Designing a nanobody against a toxin from Methyloglobulus sp.

The target, a Methyloglobulus sp. toxin or one domain of it: MQGCKLSKEAQHDLTAIKDYTRINWGNKQAQRYVSEIKECLETLVINPELGKSRDEVCEGLRSIGIGQHVIFYRMGKTDIEVARVLHGRMDVVDRFSHE

The starting nanobody, numbered sequentially rather than by an antibody scheme: QVQLVESGGGLVQPGGSLRLSCAASGSIYIPPRRGWYRQAPGKQRELVAHISYLGREYYADSVKGRFTISRDNAKNTVYLQMNSLKPEDTAVYYCNELHYNAASGEYYDDDDDDSWGQGTQVTVSS

The predicted pose of the binder on its target:
Amino acid sequence: MQGCKLSKEAQHDLTAIKDYTRINWGNKQAQRYVSEIKECLETLVINPELGKSRDEVCEGLRSIGIGQHVIFYRMGKTDIEVARVLHGRMDVVDRFSHE
Amino acid sequence: QVQLVESGGGLVQPGGSLRLSCAASGSIYIPPRRGWYRQAPGKQRELVAHISYLGREYYADSVKGRFTISRDNAKNTVYLQMNSLKPEDTAVYYCNELHYNAASGEYYDDDDDDSWGQGTQVTVSS
Repeated sequence: MQGCKLSKEAQHDLTAIKDYTRINWGNKQAQRYVSEIKECLETLVINPELGKSRDEVCEGLRSIGIGQHVIFYRMGKTDIEVARVLHGRMDVVDRFSHE
Repeated sequence: QVQLVESGGGLVQPGGSLRLSCAASGSIYIPPRRGWYRQAPGKQRELVAHISYLGREYYADSVKGRFTISRDNAKNTVYLQMNSLKPEDTAVYYCNELHYNAASGEYYDDDDDDSWGQGTQVTVSS
């Protein structure tokens, strides 16, 4: 996606989301859900300030909710940099505590 | 969460028109997808229409061709233009942000009942 860089961790997150959704609810609903996440990323490329500041987790970190997940990202010079896409029930501190 | 305020309801004759507004109050947050719901007395709240930040629209079958949803991102406002109104459209209309739920295959608001505003009454009298 132009203007958007996914970390290795974020790429794995999205693959896991797609696979989990496909296994549990089928290809059609998985494709729709991934499409909604992709549209949210396109929206962030246009307006990176839409997410809320998460400096309390890591300096410069921002987040925005989509479906049952939260996209964590930073604003780079020419793009957004997606750090993780985590389920909304996950402990954010644990996921960003140096692992 | 952004506080969303509905306005533009009223009393109208069948065949008439109304335009509802959903404005964000006291916030710079622009929800990626907003929609209109309605609830008639004794009935469950139902999704009427929604629109993404990029302008992708959805309409319930009961309102297709009569209602038009639009948004003005600069004003952080979403509109519902309602034409050819029928008595069956009588309800309180609510605005909220919403998300796709992969398990149900449907778009949902958050399950937090505190997120709903007061709504705006639309009455179509025969």

All structures and binding changes here are computed predictions, and none has been confirmed by measurement.

Problem: Classify the predicted effect of the binder mutations Y53F/L54M/Y100Q on binding as increased, decreased, or unchanged.

Solution: Decreased, greatly, and no reliable pose emerges. In the starting design, CDR2 residue Y53 rests on target T43 and L50 and hydrogen-bonds to N47, while its neighbor L54 lies against target E39 and E42. In CDR3, Y100 packs against target R32, Y33 and E36. The variant removes a hydroxyl, a branched side chain and a broad ring together, so the cause cannot be isolated.

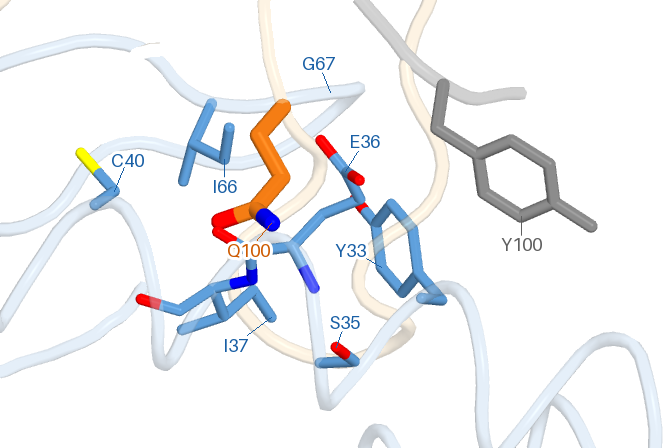
Y100Q near target Y33, E36 and I66, overlaid on the earlier pose, with the old side chain gray, the new one orange and target residues blue. Dashes in these pictures mark polar contacts in a single prediction; some don't hold up in repeat predictions, and the text doesn't count them.

Problem: For predicted binding, is Y53F/L54F an upgrade or a downgrade from the starting design?

Solution: A large downgrade, without a dependable pose. Binder Y100 is intact, so the CDR2 changes alone suffice. Phenylalanine at 53 cannot hydrogen-bond to target N47, and a rigid ring at 54 may fit poorly against target E39 and E42.

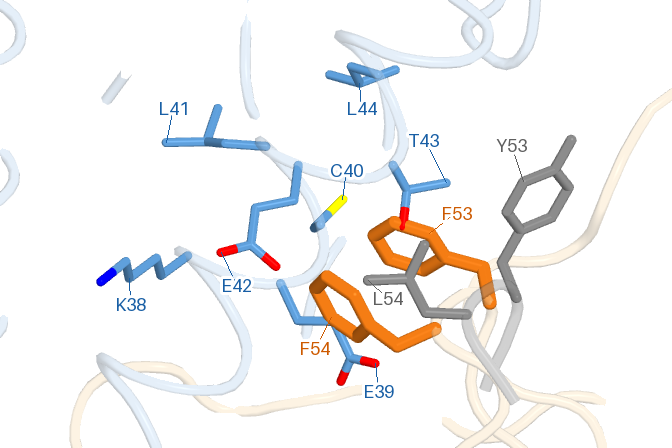
Y53F/L54F overlaid on the earlier pose, near target E39, E42 and T43.

Problem: Is P32A/Y100L predicted to strengthen the binder's hold on the target?

Solution: No, modelled binding gets much weaker and the pose becomes uncertain. Leucine may be unable to cover target R32, Y33 and E36 as the flat tyrosine does. Binder P32 has no consistent target contact, though losing its rigidity could loosen CDR1.

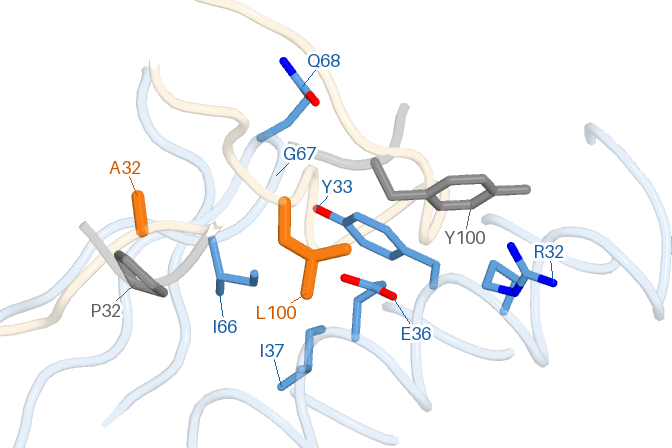
P32A/Y100L overlaid on the earlier pose, near target R32, Y33 and E36.

Problem: Under P32F/A103F, is computed binding increased, decreased, or unchanged?

Solution: Sharply decreased, with no convincing placement. Binder A103 in CDR3 sits against target W25, and its backbone hydrogen-bonds to target Q29. A bulky ring might crowd that spot, or replacing binder P32 might reshape CDR1.

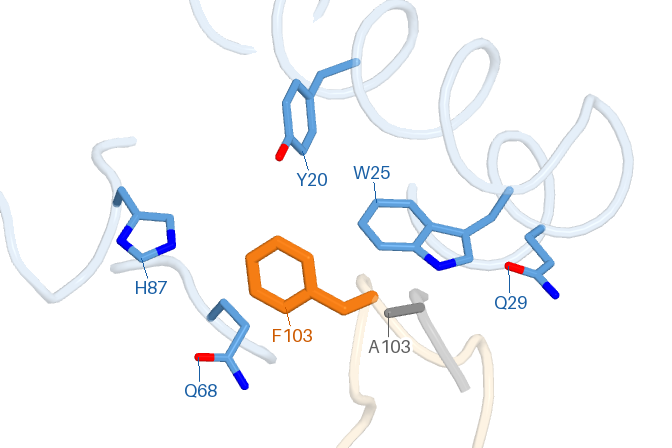
A103F near target W25, Q29 and Q68.

Problem: Is A102P/A103R a predicted upgrade or downgrade?

Solution: An upgrade, and it becomes the current lead. The contacts stay the same: binder position 102 packs against target W25 and Y33, position 103 against W25, and both hydrogen-bond to target Q29 through their backbones. Proline may stiffen the loop in a useful shape, and arginine can lie along a tryptophan ring, but neither contribution is isolated.

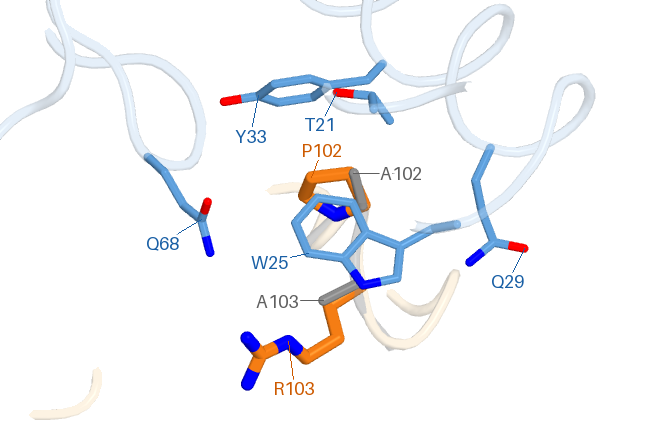
A102P/A103R near target W25, Q29 and Y33.

Problem: Does I30Y/R33Y/Y53F strengthen modelled binding over the current lead?

Solution: No, it is predicted to be far weaker, with no settled pose. Binder R33 in CDR1 forms salt bridges with target E36 and E39, which an uncharged tyrosine cannot replace. Binder I30 and Y53 both lean on target L50, so that patch changes too. In this lead Y53 shows no hydrogen bond to target N47, so that bond cannot explain every setback involving Y53F.

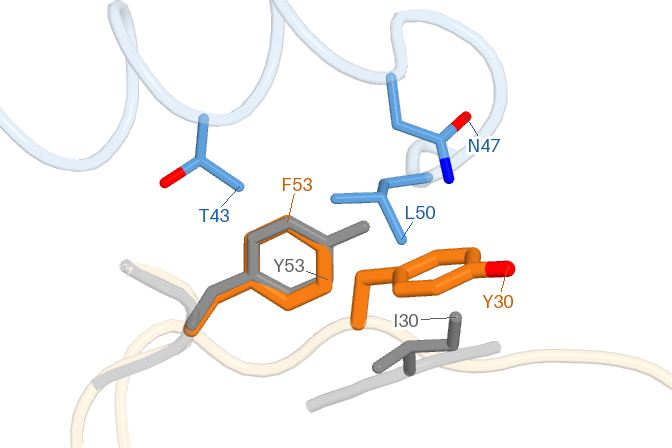
I30Y and Y53F overlaid on the earlier pose, near target T43, N47 and L50.

Problem: Classify predicted binding after H99Q/N101I as increased, decreased, or unchanged.

Solution: Heavily decreased, and the binder cannot be placed reliably. Binder H99 in CDR3 touches target G67 and hydrogen-bonds to its backbone, while binder N101 has no lasting contact. Glutamine can also donate a hydrogen bond, so the contacts offer no clear explanation.

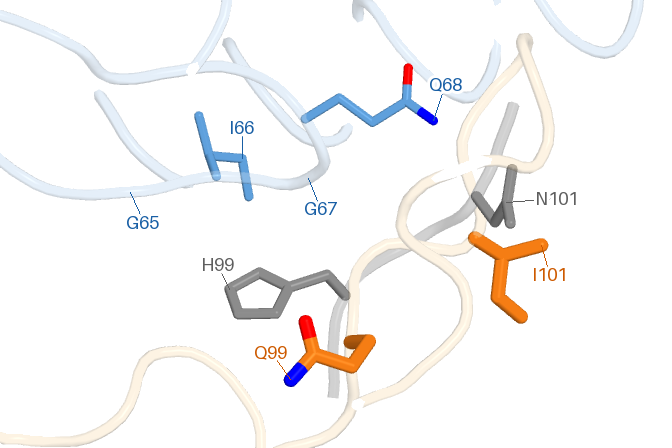
H99Q/N101I overlaid on the earlier pose, near target G65, I66, G67 and Q68.

Problem: In the predictions, is R56P/Y100R/G105P an upgrade or a downgrade?

Solution: A severe downgrade, leaving the pose unresolved. Proline removes the positive charge with which binder R56 in CDR2 pairs with target E39 and E42. Arginine at 100 trades the ring for a positive charge near target R32. Binder G105 only grazes target Q29, but proline there could restrict the CDR3 backbone.

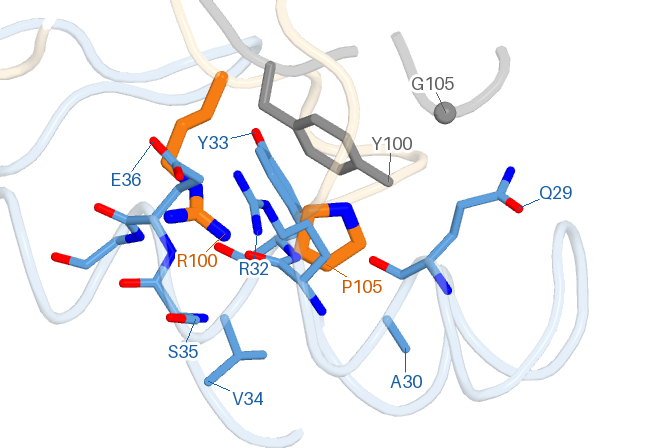
Y100R and G105P overlaid on the earlier pose, near target Q29, R32, Y33 and E36.

Problem: Is S52R/S104E/G105L expected to tighten the binder's grip?

Solution: No, predicted binding is much weaker and no trustworthy pose remains. Binder S52 hydrogen-bonds to target E39. Arginine suits that acid in charge but may be too long for the space. Binder S104 and G105 merely brush target Q29, so any harm there may come through loop shape.

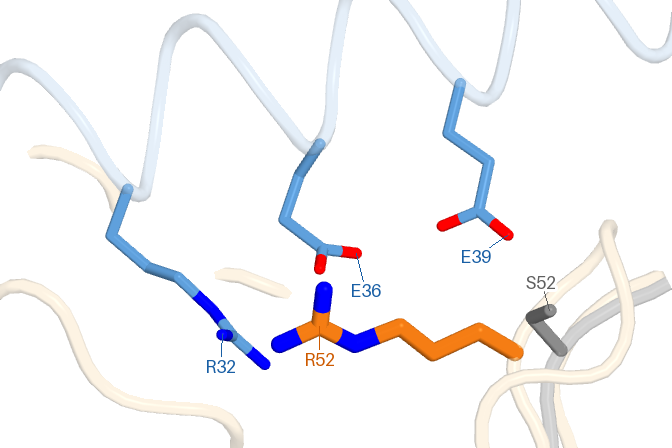
S52R overlaid on the earlier pose, near target R32, E36 and E39.

Problem: Does Y29N/P31G/H99Q leave computed binding increased, decreased, or unchanged?

Solution: Increased, and this variant is the new lead. Binder Q99 keeps the hydrogen bond to the target G67 backbone and now packs against target I66. In CDR1, position 29 still skims target L50, position 31 stays clear of the target, and I30 loses its contact with L50. The gain may come from Q99 or from a reshaped CDR1. H99Q is evidently tolerable, which casts suspicion on its earlier partner, N101I.

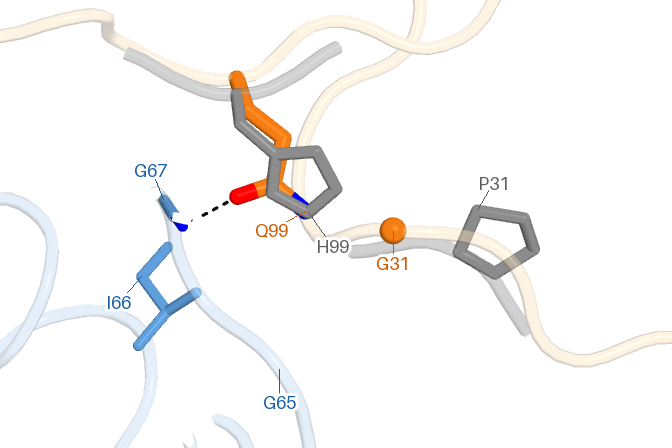
H99Q and P31G, with target G65, I66 and G67.

Problem: For modelled binding, is Y108I/D109P/D110P an upgrade or a downgrade?

Solution: An upgrade, and it is carried forward. None of these CDR3 positions steadily touches the target before or after, yet binder P102 gains contact with target Q68. The effect is probably indirect: prolines may brace the loop, and removing aspartates may ease repulsion from an acidic target face.

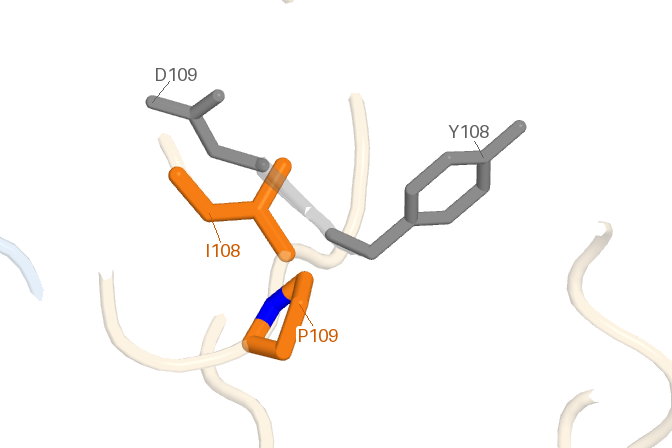
Y108I and D109P, with no target residue close enough to draw.

Problem: Does I30P/R34M/D113Y strengthen predicted binding?

Solution: No, it stays roughly where it was, and the lead is kept. Binder positions 30 and 34 in CDR1 and 113 in CDR3 make no regular target contact in either design, which may be why such different chemistry is tolerated.

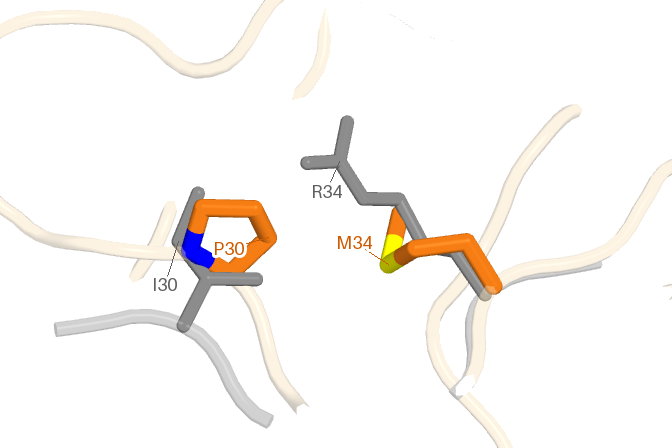
I30P and R34M, with no target residue within drawing range.

Problem: Classify the predicted effect of N29T/Q99T/R103L on binding as increased, decreased, or unchanged.

Solution: About unchanged, so the lead stands. Binder T29 packs against target L50, as N29 now does. The shorter T99 keeps its hydrogen bond to target G67 but gives up the I66 contact and a bond that Q99 makes to the G65 backbone in this lead. Binder L103 retains the target W25 and Q29 contacts, suggesting that arginine's charge is dispensable there.

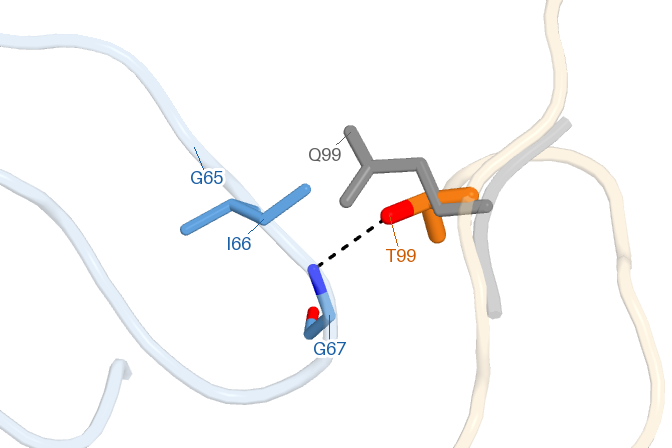
Q99T near target G65, I66 and G67.

Problem: Is N29L/R56L/Y100V expected to be an upgrade or a downgrade for binding?

Solution: A steep downgrade, with no credible pose. Leucine at binder position 29 seems compatible with target L50, but at 56 it cannot keep the salt bridge to target E39. Valine at 100 is probably too short to span target R32, Y33 and E36.

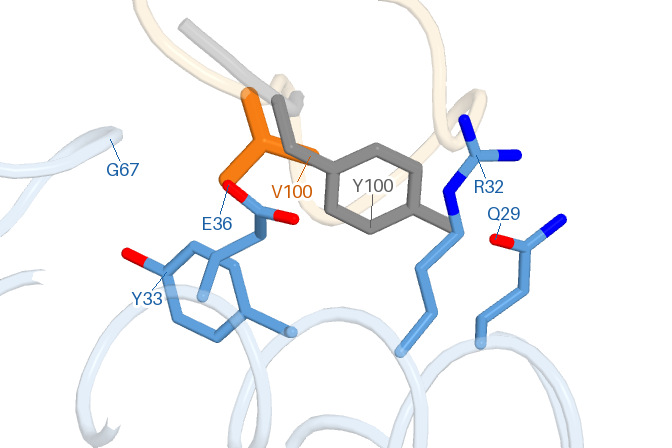
Y100V near target R32, Y33 and E36.

Problem: Is N101I/D113Y predicted to strengthen the hold on the target?

Solution: No, modelled binding gets weaker. Binder position 101 only just reaches target Q68 with either side chain, and 113 stays out of contact. Nearby, however, binder Q99 loses target I66 and binder P102 loses target Q68. Since D113Y appeared in a neutral variant and N101I in another poor one, the branched isoleucine is the likelier cause, perhaps by distorting the loop.

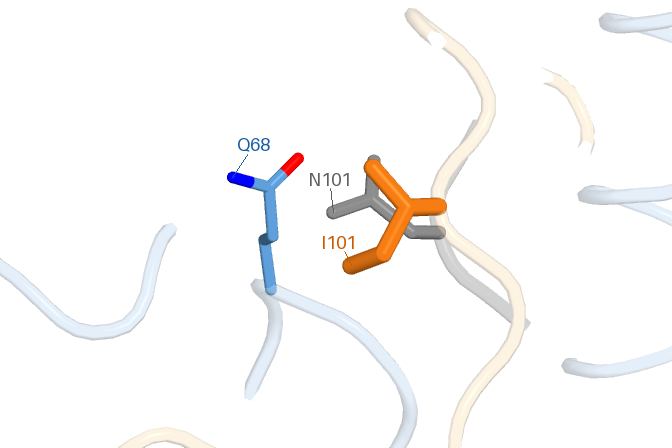
N101I beside target Q68.

Problem: With R56K/Y100S/G105A, is predicted binding increased, decreased, or unchanged?

Solution: Greatly decreased. Binder K56 keeps a positive charge but loses the salt bridge, hardly reaching target E39. Binder S100 still touches target Y33 and E36 and adds a hydrogen bond to E36, but loses R32, which binder A105 now contacts. These new contacts apparently cannot make up for the arginine's reach and the tyrosine's broad surface.

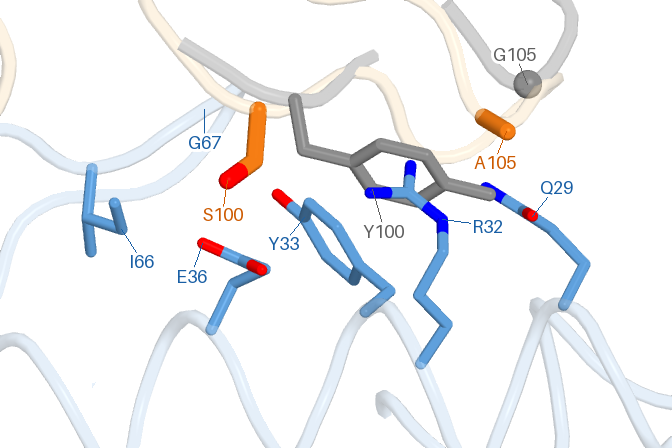
Y100S and G105A near target Q29, R32, Y33 and E36.

Problem: For computed binding, is Y100N/G105S/Y107S an upgrade or a downgrade?

Solution: A major downgrade, and the pose is left in doubt. Binder Y107 in CDR3 packs against target E36 and hydrogen-bonds to it, and Y100 rests on the same glutamate. Small polar replacements probably leave this helix face uncovered, while serine at 105 removes glycine's flexibility.

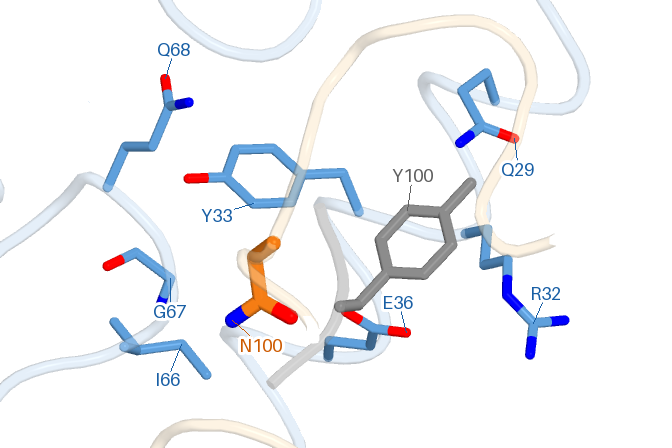
Y100N near target R32, Y33 and E36.

Problem: Does R33G/Y100E/G105I strengthen binding in the predictions?

Solution: No, it is expected to be far weaker, with no well-defined pose. Glycine removes binder R33's salt bridges to target E36 and E39, and glutamate at 100 would bring a like charge near target E36. Isoleucine at 105 may also strain the loop.

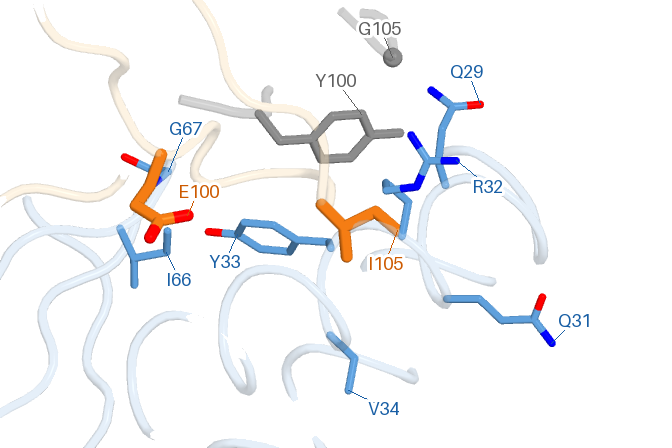
Y100E and G105I overlaid on the earlier pose, near target Q29, R32 and Y33.

The best design carries Y29N/P31G/H99Q/A102P/A103R/Y108I/D109P/D110P. It is predicted to bind far better than the start, with moderate confidence in the modelled interface.

Its sequence: QVQLVESGGGLVQPGGSLRLSCAASGSINIGPRRGWYRQAPGKQRELVAHISYLGREYYADSVKGRFTISRDNAKNTVYLQMNSLKPEDTAVYYCNELQYNPRSGEYIPPDDDDSWGQGTQVTVSS

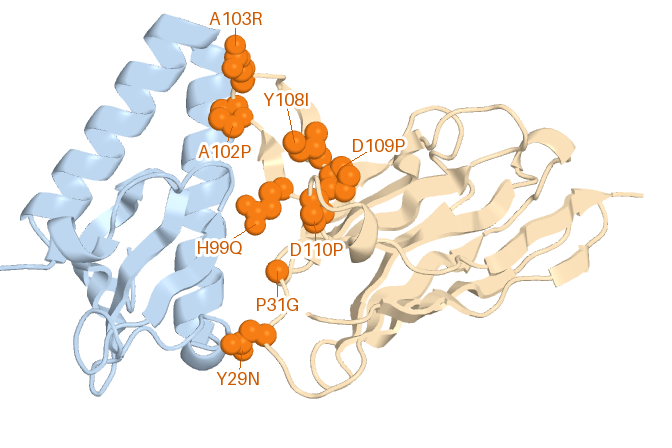
The final complex, with the target pale blue, the binder pale orange and side chains that differ from the start as orange spheres.

The predictions favor a binder that meets the target's acidic helix with arginines and hydroxyl groups: R33 at target E36 and E39, R56 and S52 at target E39, and Y107 at target E36. They also favor broad packing, with binder Y100 across target R32, Y33 and E36, binder L54 on target E39 and E42, and binder Y53 at target T43, N47 and L50.

Around this core, the models favor binder P102 against target W25, Y33 and Q68, arginine or leucine at 103 against W25, and backbone hydrogen bonds from both positions to target Q29. Binder position 99 suits a hydrogen-bond donor for the target G67 backbone, and position 29 accepts asparagine or threonine beside target L50. Prolines at 109 and 110, together with I108, appear to help without direct contact.

The predictions disfavor replacing binder R33, Y53, L54, R56 or Y100, and also changes at P32, N101 or G105 despite their sparse contacts. Every variant altering these positions scores as a weaker predicted binder, though each carries several mutations, so the role of any single residue remains an inference.